A phenylalanine closes the target's chain, and it is the only aromatic residue in the site we are looking at, a patch of helices and loops. The target is a DUF1488 domain-containing protein from an unclassified Nitratireductor, and the binder is a nanobody.

Here is the target: MMVLDFPNKARSYDRNRRCVRFLGYDGLFEVSFFVQANALVSTENGINEGELLQVFDGARGTVYDAARKVYARGRQAAYLVTAKDF

And here is the starting design, our first lead: QVQLQESGGGLVQAGGSLRLSCAVSGISFSRLIMYWYRQAPGKQRELVAIIFPNGNTVYADSAKGRFTISRDNTKNTVYLQMDNLKPEDTAVYYCNAKLGPDTYWGQGTQVTVSS

The predicted pose of the binder on its target:
Amino acid sequence: MMVLDFPNKARSYDRNRRCVRFLGYDGLFEVSFFVQANALVSTENGINEGELLQVFDGARGTVYDAARKVYARGRQAAYLVTAKDF
Amino acid sequence: QVQLQESGGGLVQAGGSLRLSCAVSGISFSRLIMYWYRQAPGKQRELVAIIFPNGNTVYADSAKGRFTISRDNTKNTVYLQMDNLKPEDTAVYYCNAKLGPDTYWGQGTQVTVSS
């Protein structure tokens, strides 16, 4: 049984991807995740990074649940969570 | 045709309460991520609250403890209960919906809080 946990609370905004980067762990293996900024906040007038990261921090449980669903779809080097994954 | 219609805005004295509603038609409501944003005169639009399809919620710091977002999938409606209102809450409040790549906005409802 695969157990994906998120003990490392580090996160950052990736400007090039327009995503919040965060980390999960499948046992000892570090797994890279991204969640699109536009899945968390409105982005049509640009991205307020502070607002985005505050929303991410408040939504961690919801984001992690979506990340587990994306992860279960198959092995990849990095995983992208979009609005449709929630 | 997708429509988002806000209601419930108005004038209220400081310390009072209002309940905003946003009725959604023309789209599968239960899968939507629903948002409330607000924009005060001369300021940028800011997030107030989010409710996800699973019912989980997120609040901006300015809203925590005073505002409650909720949804009723049987009425295709999202709500914002606003308690202990302050003059700085004066703004146009917009509901916003996201379904995958698609984004929809309401026209807004004015909330004015007098001191």

Numbering runs sequentially along each chain, with no antibody scheme. All the structures and binding outcomes that follow are computed predictions, not measurements.

## Mutant Y35P

We begin in CDR1, where Tyr35 rests on the target's Leu40 and hydrogen-bonds to the backbone of Ala39. According to the prediction, Y35P binds about as well as the current lead, which stays. Proline makes no steady contact, but the binder's Phe52 now reaches Leu40 and may compensate.

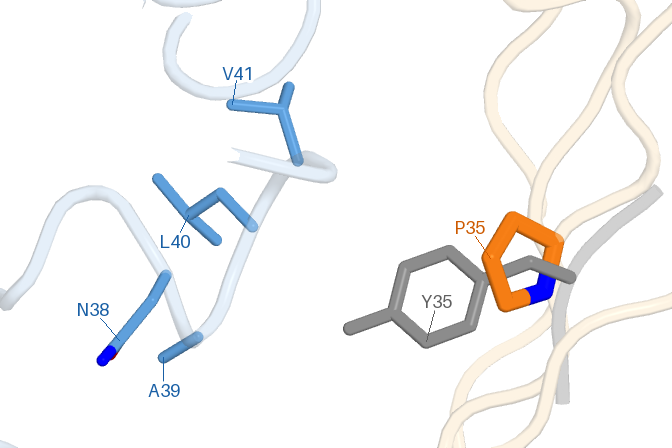
Y35P, with the old side chain in gray, the new one in orange, and target residues Asn38 to Val41 in blue. In every panel, a dashed line is a polar contact in that particular model; the text goes by what most predictions agree on, which may be fewer bonds.

## Mutant F52L

Phe52, in CDR2, lies against the target's Ala59, Thr62 and Phe86. F52L is predicted to be highly detrimental to binding. The nanobody takes a different pose, with leucine on the target's Val55 and Gly58. A short, branched side chain probably cannot cover the surface that the flat ring spans.

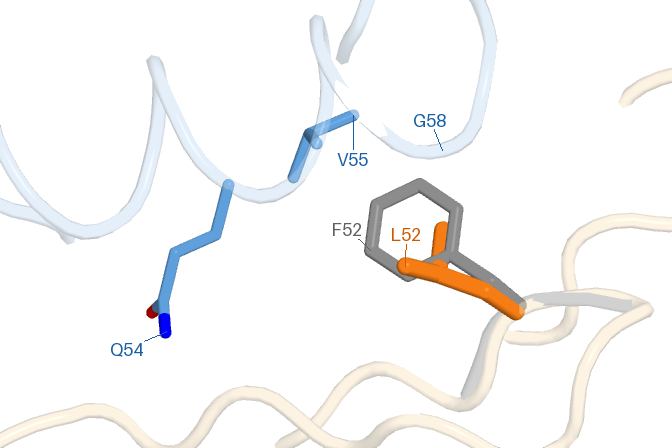
F52L beside target Gln54, Val55 and Gly58, with the old binder overlaid on the new pose.

## Mutant F52M

F52M puts a flexible methionine in place of that same ring. Predicted affinity decreases relative to the current lead. The pose shifts, and methionine meets the target's Val55, Gly58 and Ala59. Despite some gains elsewhere, the binder's Asn56 loses its hydrogen bond to Thr62, and its Arg45 loses a salt bridge to Glu44. Greasiness alone seems insufficient to hold this position.

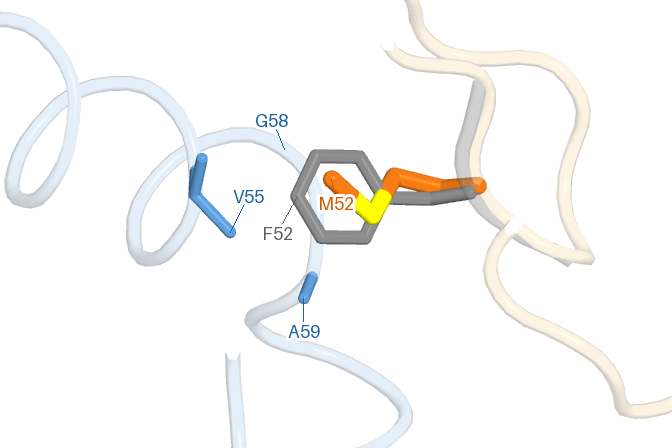
F52M beside target Val55, Gly58 and Ala59, with the old binder overlaid on the new pose.

## Mutant G100P

Over in CDR3, Gly100 just grazes the target's Ala83 and Lys84. With G100P, binding should weaken. Proline settles on Ala83, but the binder's Arg45 again loses its salt bridge. The loop may need glycine's small size or backbone freedom.

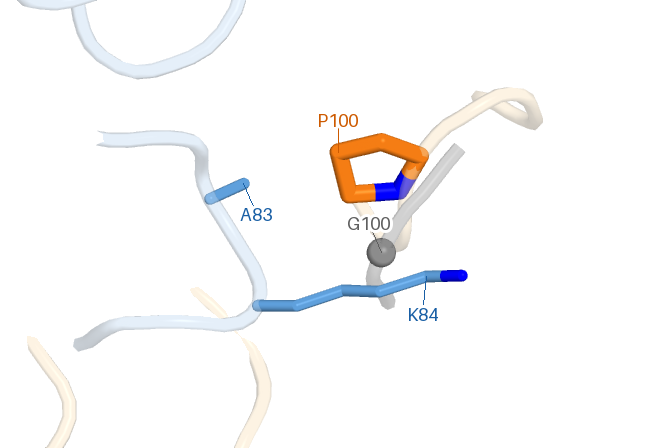
G100P beside target Ala83 and Lys84.

## Mutant Y35I

Back at Tyr35, with its contacts to the target's Ala39 and Leu40, we have Y35I. This substitution compromises the predicted affinity. Isoleucine only brushes Leu40 and offers no hydroxyl, although the binder's Tyr59 gains a backbone hydrogen bond to Gln54. Lost tyrosine contacts cannot be the whole explanation, since proline loses them too.

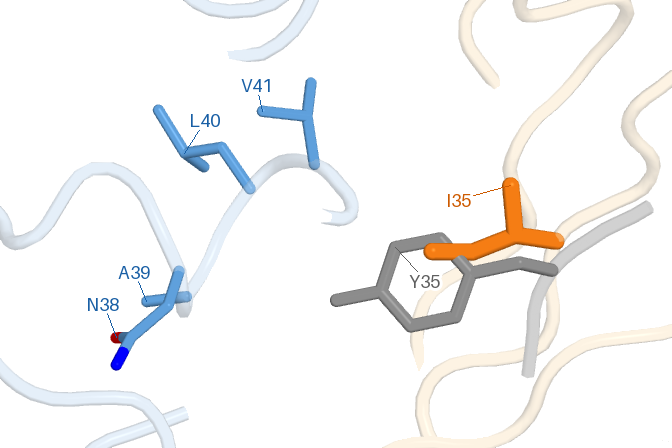
Y35I beside target Asn38 to Val41.

## Mutant P101D

Pro101, in CDR3, has no lasting contact with the target. Between the current lead and P101D, the better predicted binder is the mutant, which becomes our lead. Aspartate makes no steady contact either, so contacts do not explain the gain. A freer loop or the added negative charge might contribute.

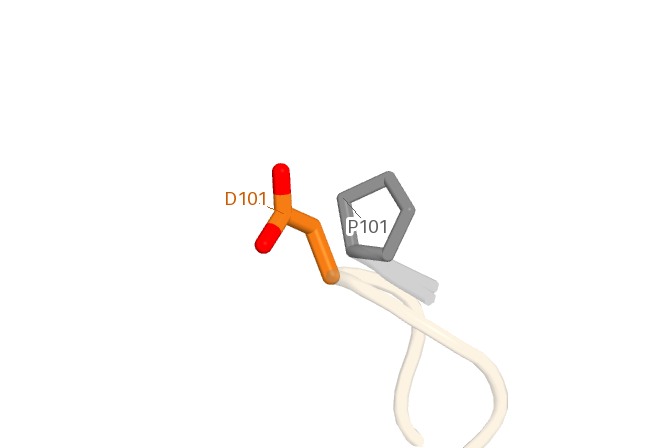
P101D, with no target residue near enough to draw.

## Mutant N56L

Asn56, in CDR2, hydrogen-bonds to the target's Thr62. According to the prediction, N56L binds far worse than the current lead. Leucine leans on the target's Ala59, but its side chain cannot hydrogen-bond. That likely leaves the threonine short of a polar partner.

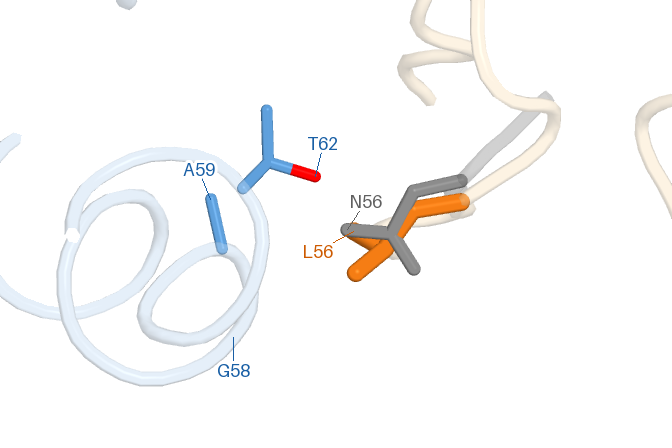
N56L beside target Gly58, Ala59 and Thr62.

## Mutant I50L

Ile50, also in CDR2, sits against the target's Val55. I50L is predicted to be roughly neutral, so we keep isoleucine. Leucine covers the same valine, suggesting that this hydrophobic contact tolerates either branching pattern.

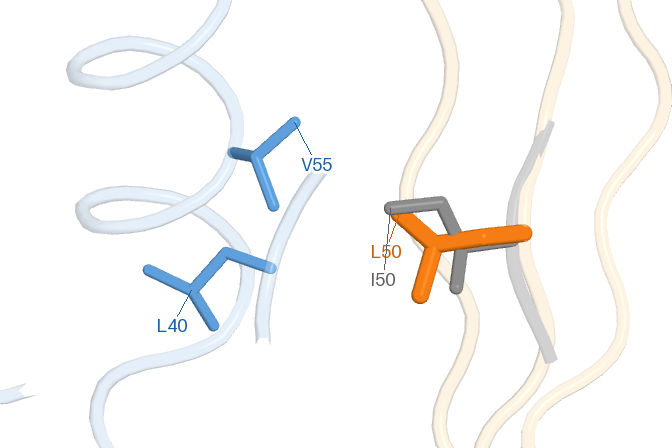
I50L beside target Leu40 and Val55.

## Mutant G100Y

G100Y puts a large ring where glycine skims the target's Ala83 and Lys84. Modelled affinity falls below that of the current lead. Tyrosine does lie against Lys84, but, as with proline, added contact brings no benefit. Both results fit a loop that prefers glycine here.

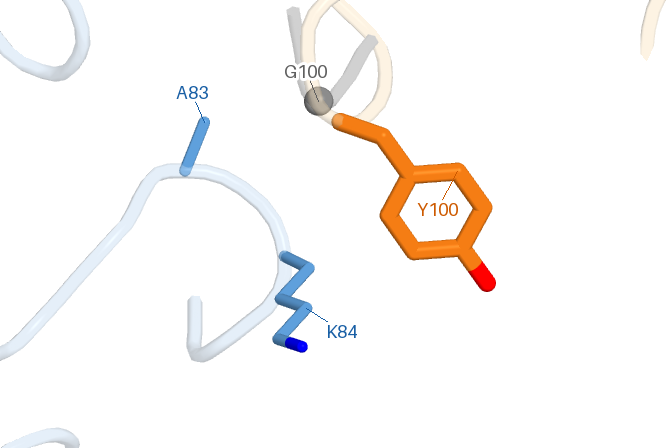
G100Y beside target Ala83 and Lys84.

## Mutant Y35L

In the current lead, Tyr35 still rests on the target's Leu40, now without its hydrogen bond. When Y35L is applied, binding is expected to weaken. Leucine makes only glancing contact with Leu40 and Val41, while the binder's Phe52 and Lys98 pick up those two residues, respectively. Branched aliphatic side chains appear to fit poorly, though the contacts do not reveal why proline escapes the penalty.

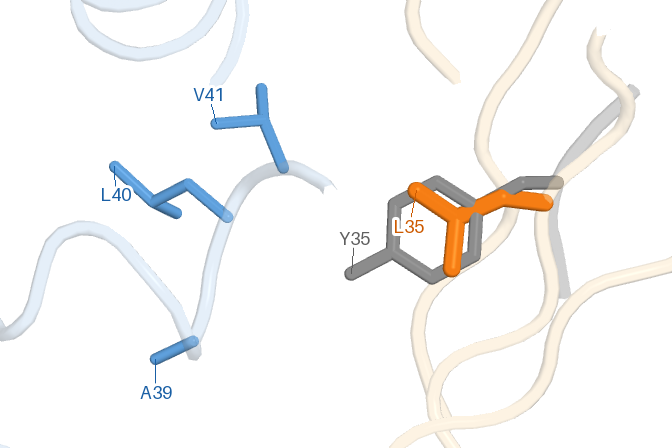
Y35L beside target Ala39, Leu40 and Val41.

## Mutant N56E

We return to Asn56 and its hydrogen bond to the target's Thr62. N56E improves the predicted affinity and is carried forward. Glutamate keeps a bond to Thr62, adds bonds to the backbone of Gly61 and Thr62, and lies against Ala59 and Gly61. Its longer reach and two accepting oxygens probably suit this helical stretch, supplying what leucine cannot.

Elsewhere, the binder's Asp101 now forms a salt bridge with Lys84, and its Tyr35 bonds to the backbone of Leu40. A few contacts go, including that of the binder's Phe52 with Phe86.

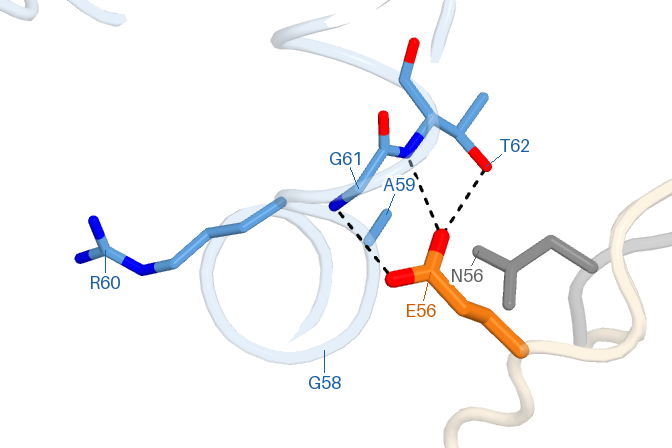
N56E beside target Gly58 to Thr62.

## Mutant S28A

Ser28, in CDR1, has no steady partner on the target. Of S28A and the current lead, neither is clearly the better predicted binder, so serine stays. Alanine finds no partner either, as we might expect away from the interface.

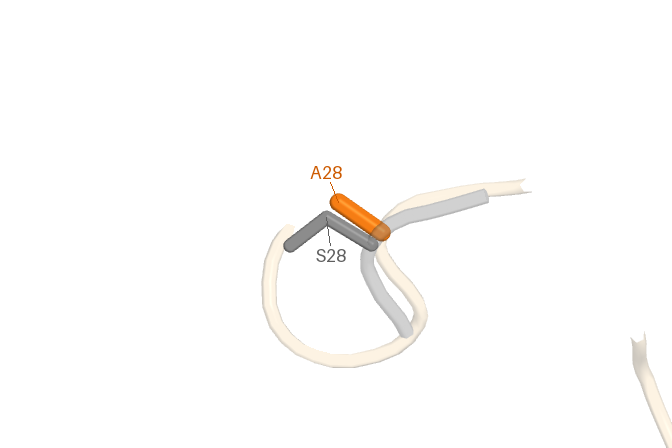
S28A, with no target residue within drawing distance.

## Mutant T103I

Thr103, in CDR3, makes no persistent contact with the target. According to the prediction, T103I binds better, and it becomes the current lead. Isoleucine nestles against the target's Ser42. The binder's Asn96 gains a hydrogen bond to that serine, its Tyr37 reaches Thr43, and its Ile33 meets Phe86. Meanwhile, its Leu47 and Tyr59 let go of Glu51 and Gln54. A modest hydrophobic side chain may help seat the nanobody against the Ser42 loop.

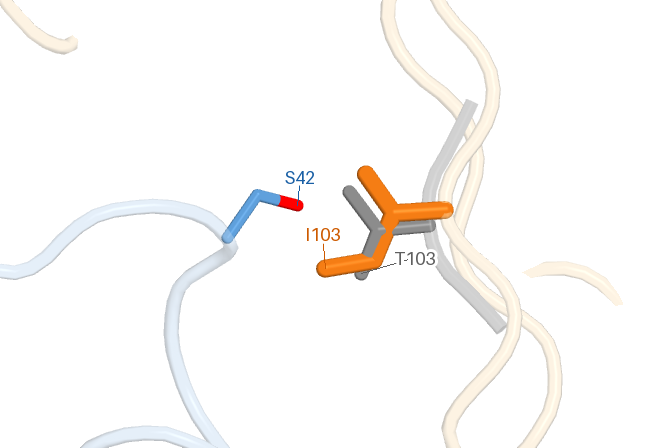
T103I beside target Ser42.

## Mutant T57H

Thr57, in CDR2, only brushes the target's Gly58. T57H is predicted to make little difference, and the lead is unchanged. Histidine touches Gly58 just as lightly, so this side chain probably contributes little.

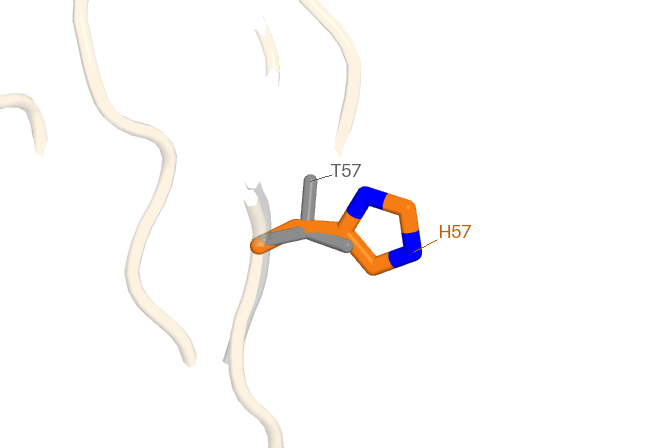
T57H, with no target residue close enough to show.

## Mutant I103F

I103F enlarges the side chain resting on the target's Ser42. Predicted affinity drops sharply relative to the current lead. Phenylalanine still touches Ser42, but the gains that came with isoleucine at the binder's Ile33, Tyr37 and Asn96 vanish. Earlier contacts with the target's Glu44, Glu51 and Gln54 return without making up the loss. The ring is probably too bulky for the same seating.

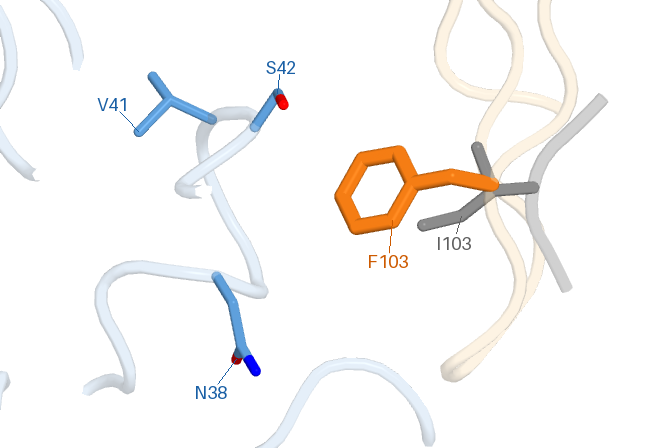
I103F beside target Asn38, Val41 and Ser42.

## Mutant D101N

Asp101 now lies against the target's Lys84 and forms a salt bridge with it. With D101N, binding should stay about the same, so we keep aspartate. Asparagine retains the packing without the salt bridge. The charge therefore looks dispensable, and the earlier gain may owe more to replacing proline.

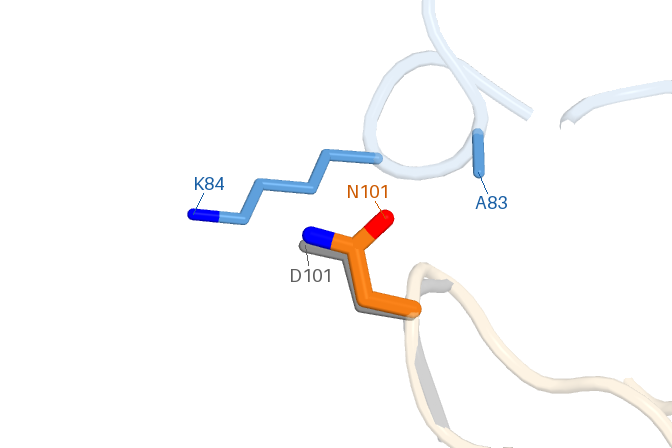
D101N beside target Ala83 and Lys84.

## Mutant V58R

Val58, in CDR2, fits against the target's Val55 and Gly58. V58R severely compromises the predicted affinity. No reliable pose emerges, so we cannot assign new contacts. Plausibly, a long, charged side chain has no room in this close, nonpolar contact with the helix.

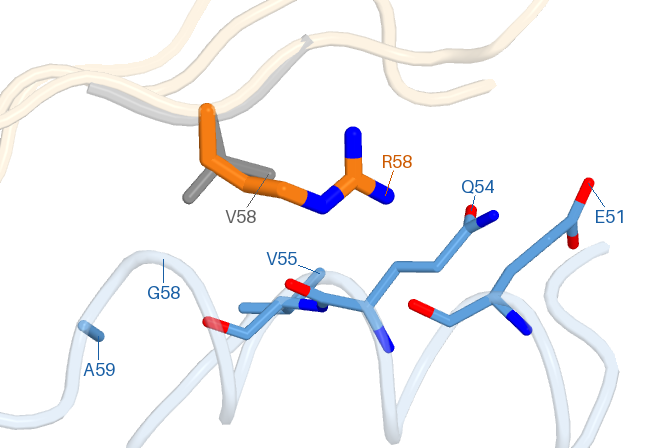
V58R overlaid on the earlier design's pose, beside target Glu51, Gln54, Val55, Gly58 and Ala59.

## What this target wants

The best design carries P101D, N56E and T103I. It is predicted to bind far better than the start, with a confidently modelled interface.

Here is its sequence: QVQLQESGGGLVQAGGSLRLSCAVSGISFSRLIMYWYRQAPGKQRELVAIIFPNGETVYADSAKGRFTISRDNTKNTVYLQMDNLKPEDTAVYYCNAKLGDDIYWGQGTQVTVSS

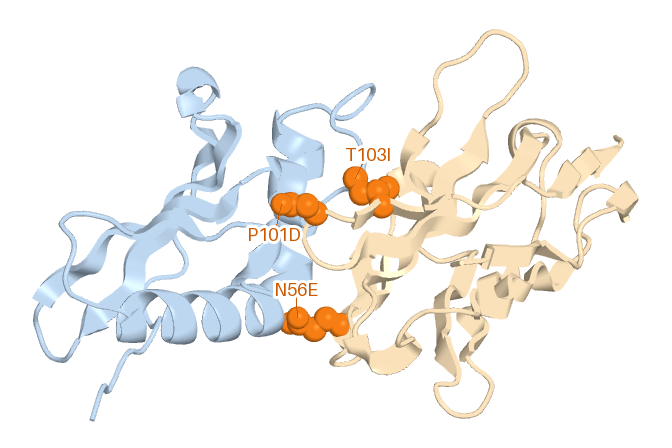
The final complex, with the target in pale blue, the binder in pale orange, and the changed side chains as orange spheres.

Along the target's helix from Val55 to Thr62, the predictions favor compact hydrophobic residues at binder positions 50 and 58, phenylalanine at 52, and a hydrogen-bond acceptor at 56, with glutamate the best of those tried. The binder's Asn54 also bonds to Thr62.

Against the target's Asn38 to Thr43, they favor isoleucine at binder position 103 and keeping Tyr35, though proline is tolerated there. The binder's Tyr37, Asn96 and Lys98 add hydrogen bonds, but those positions are untested, as is its Ile33 on the terminal Phe86. Near the target's Lys84, the preference is for glycine at 100 and a small polar residue, charged or not, at 101.

The predictions argue against leucine or isoleucine at binder position 35, leucine or methionine at 52, leucine at 56, arginine at 58, proline or tyrosine at 100, and phenylalanine at 103.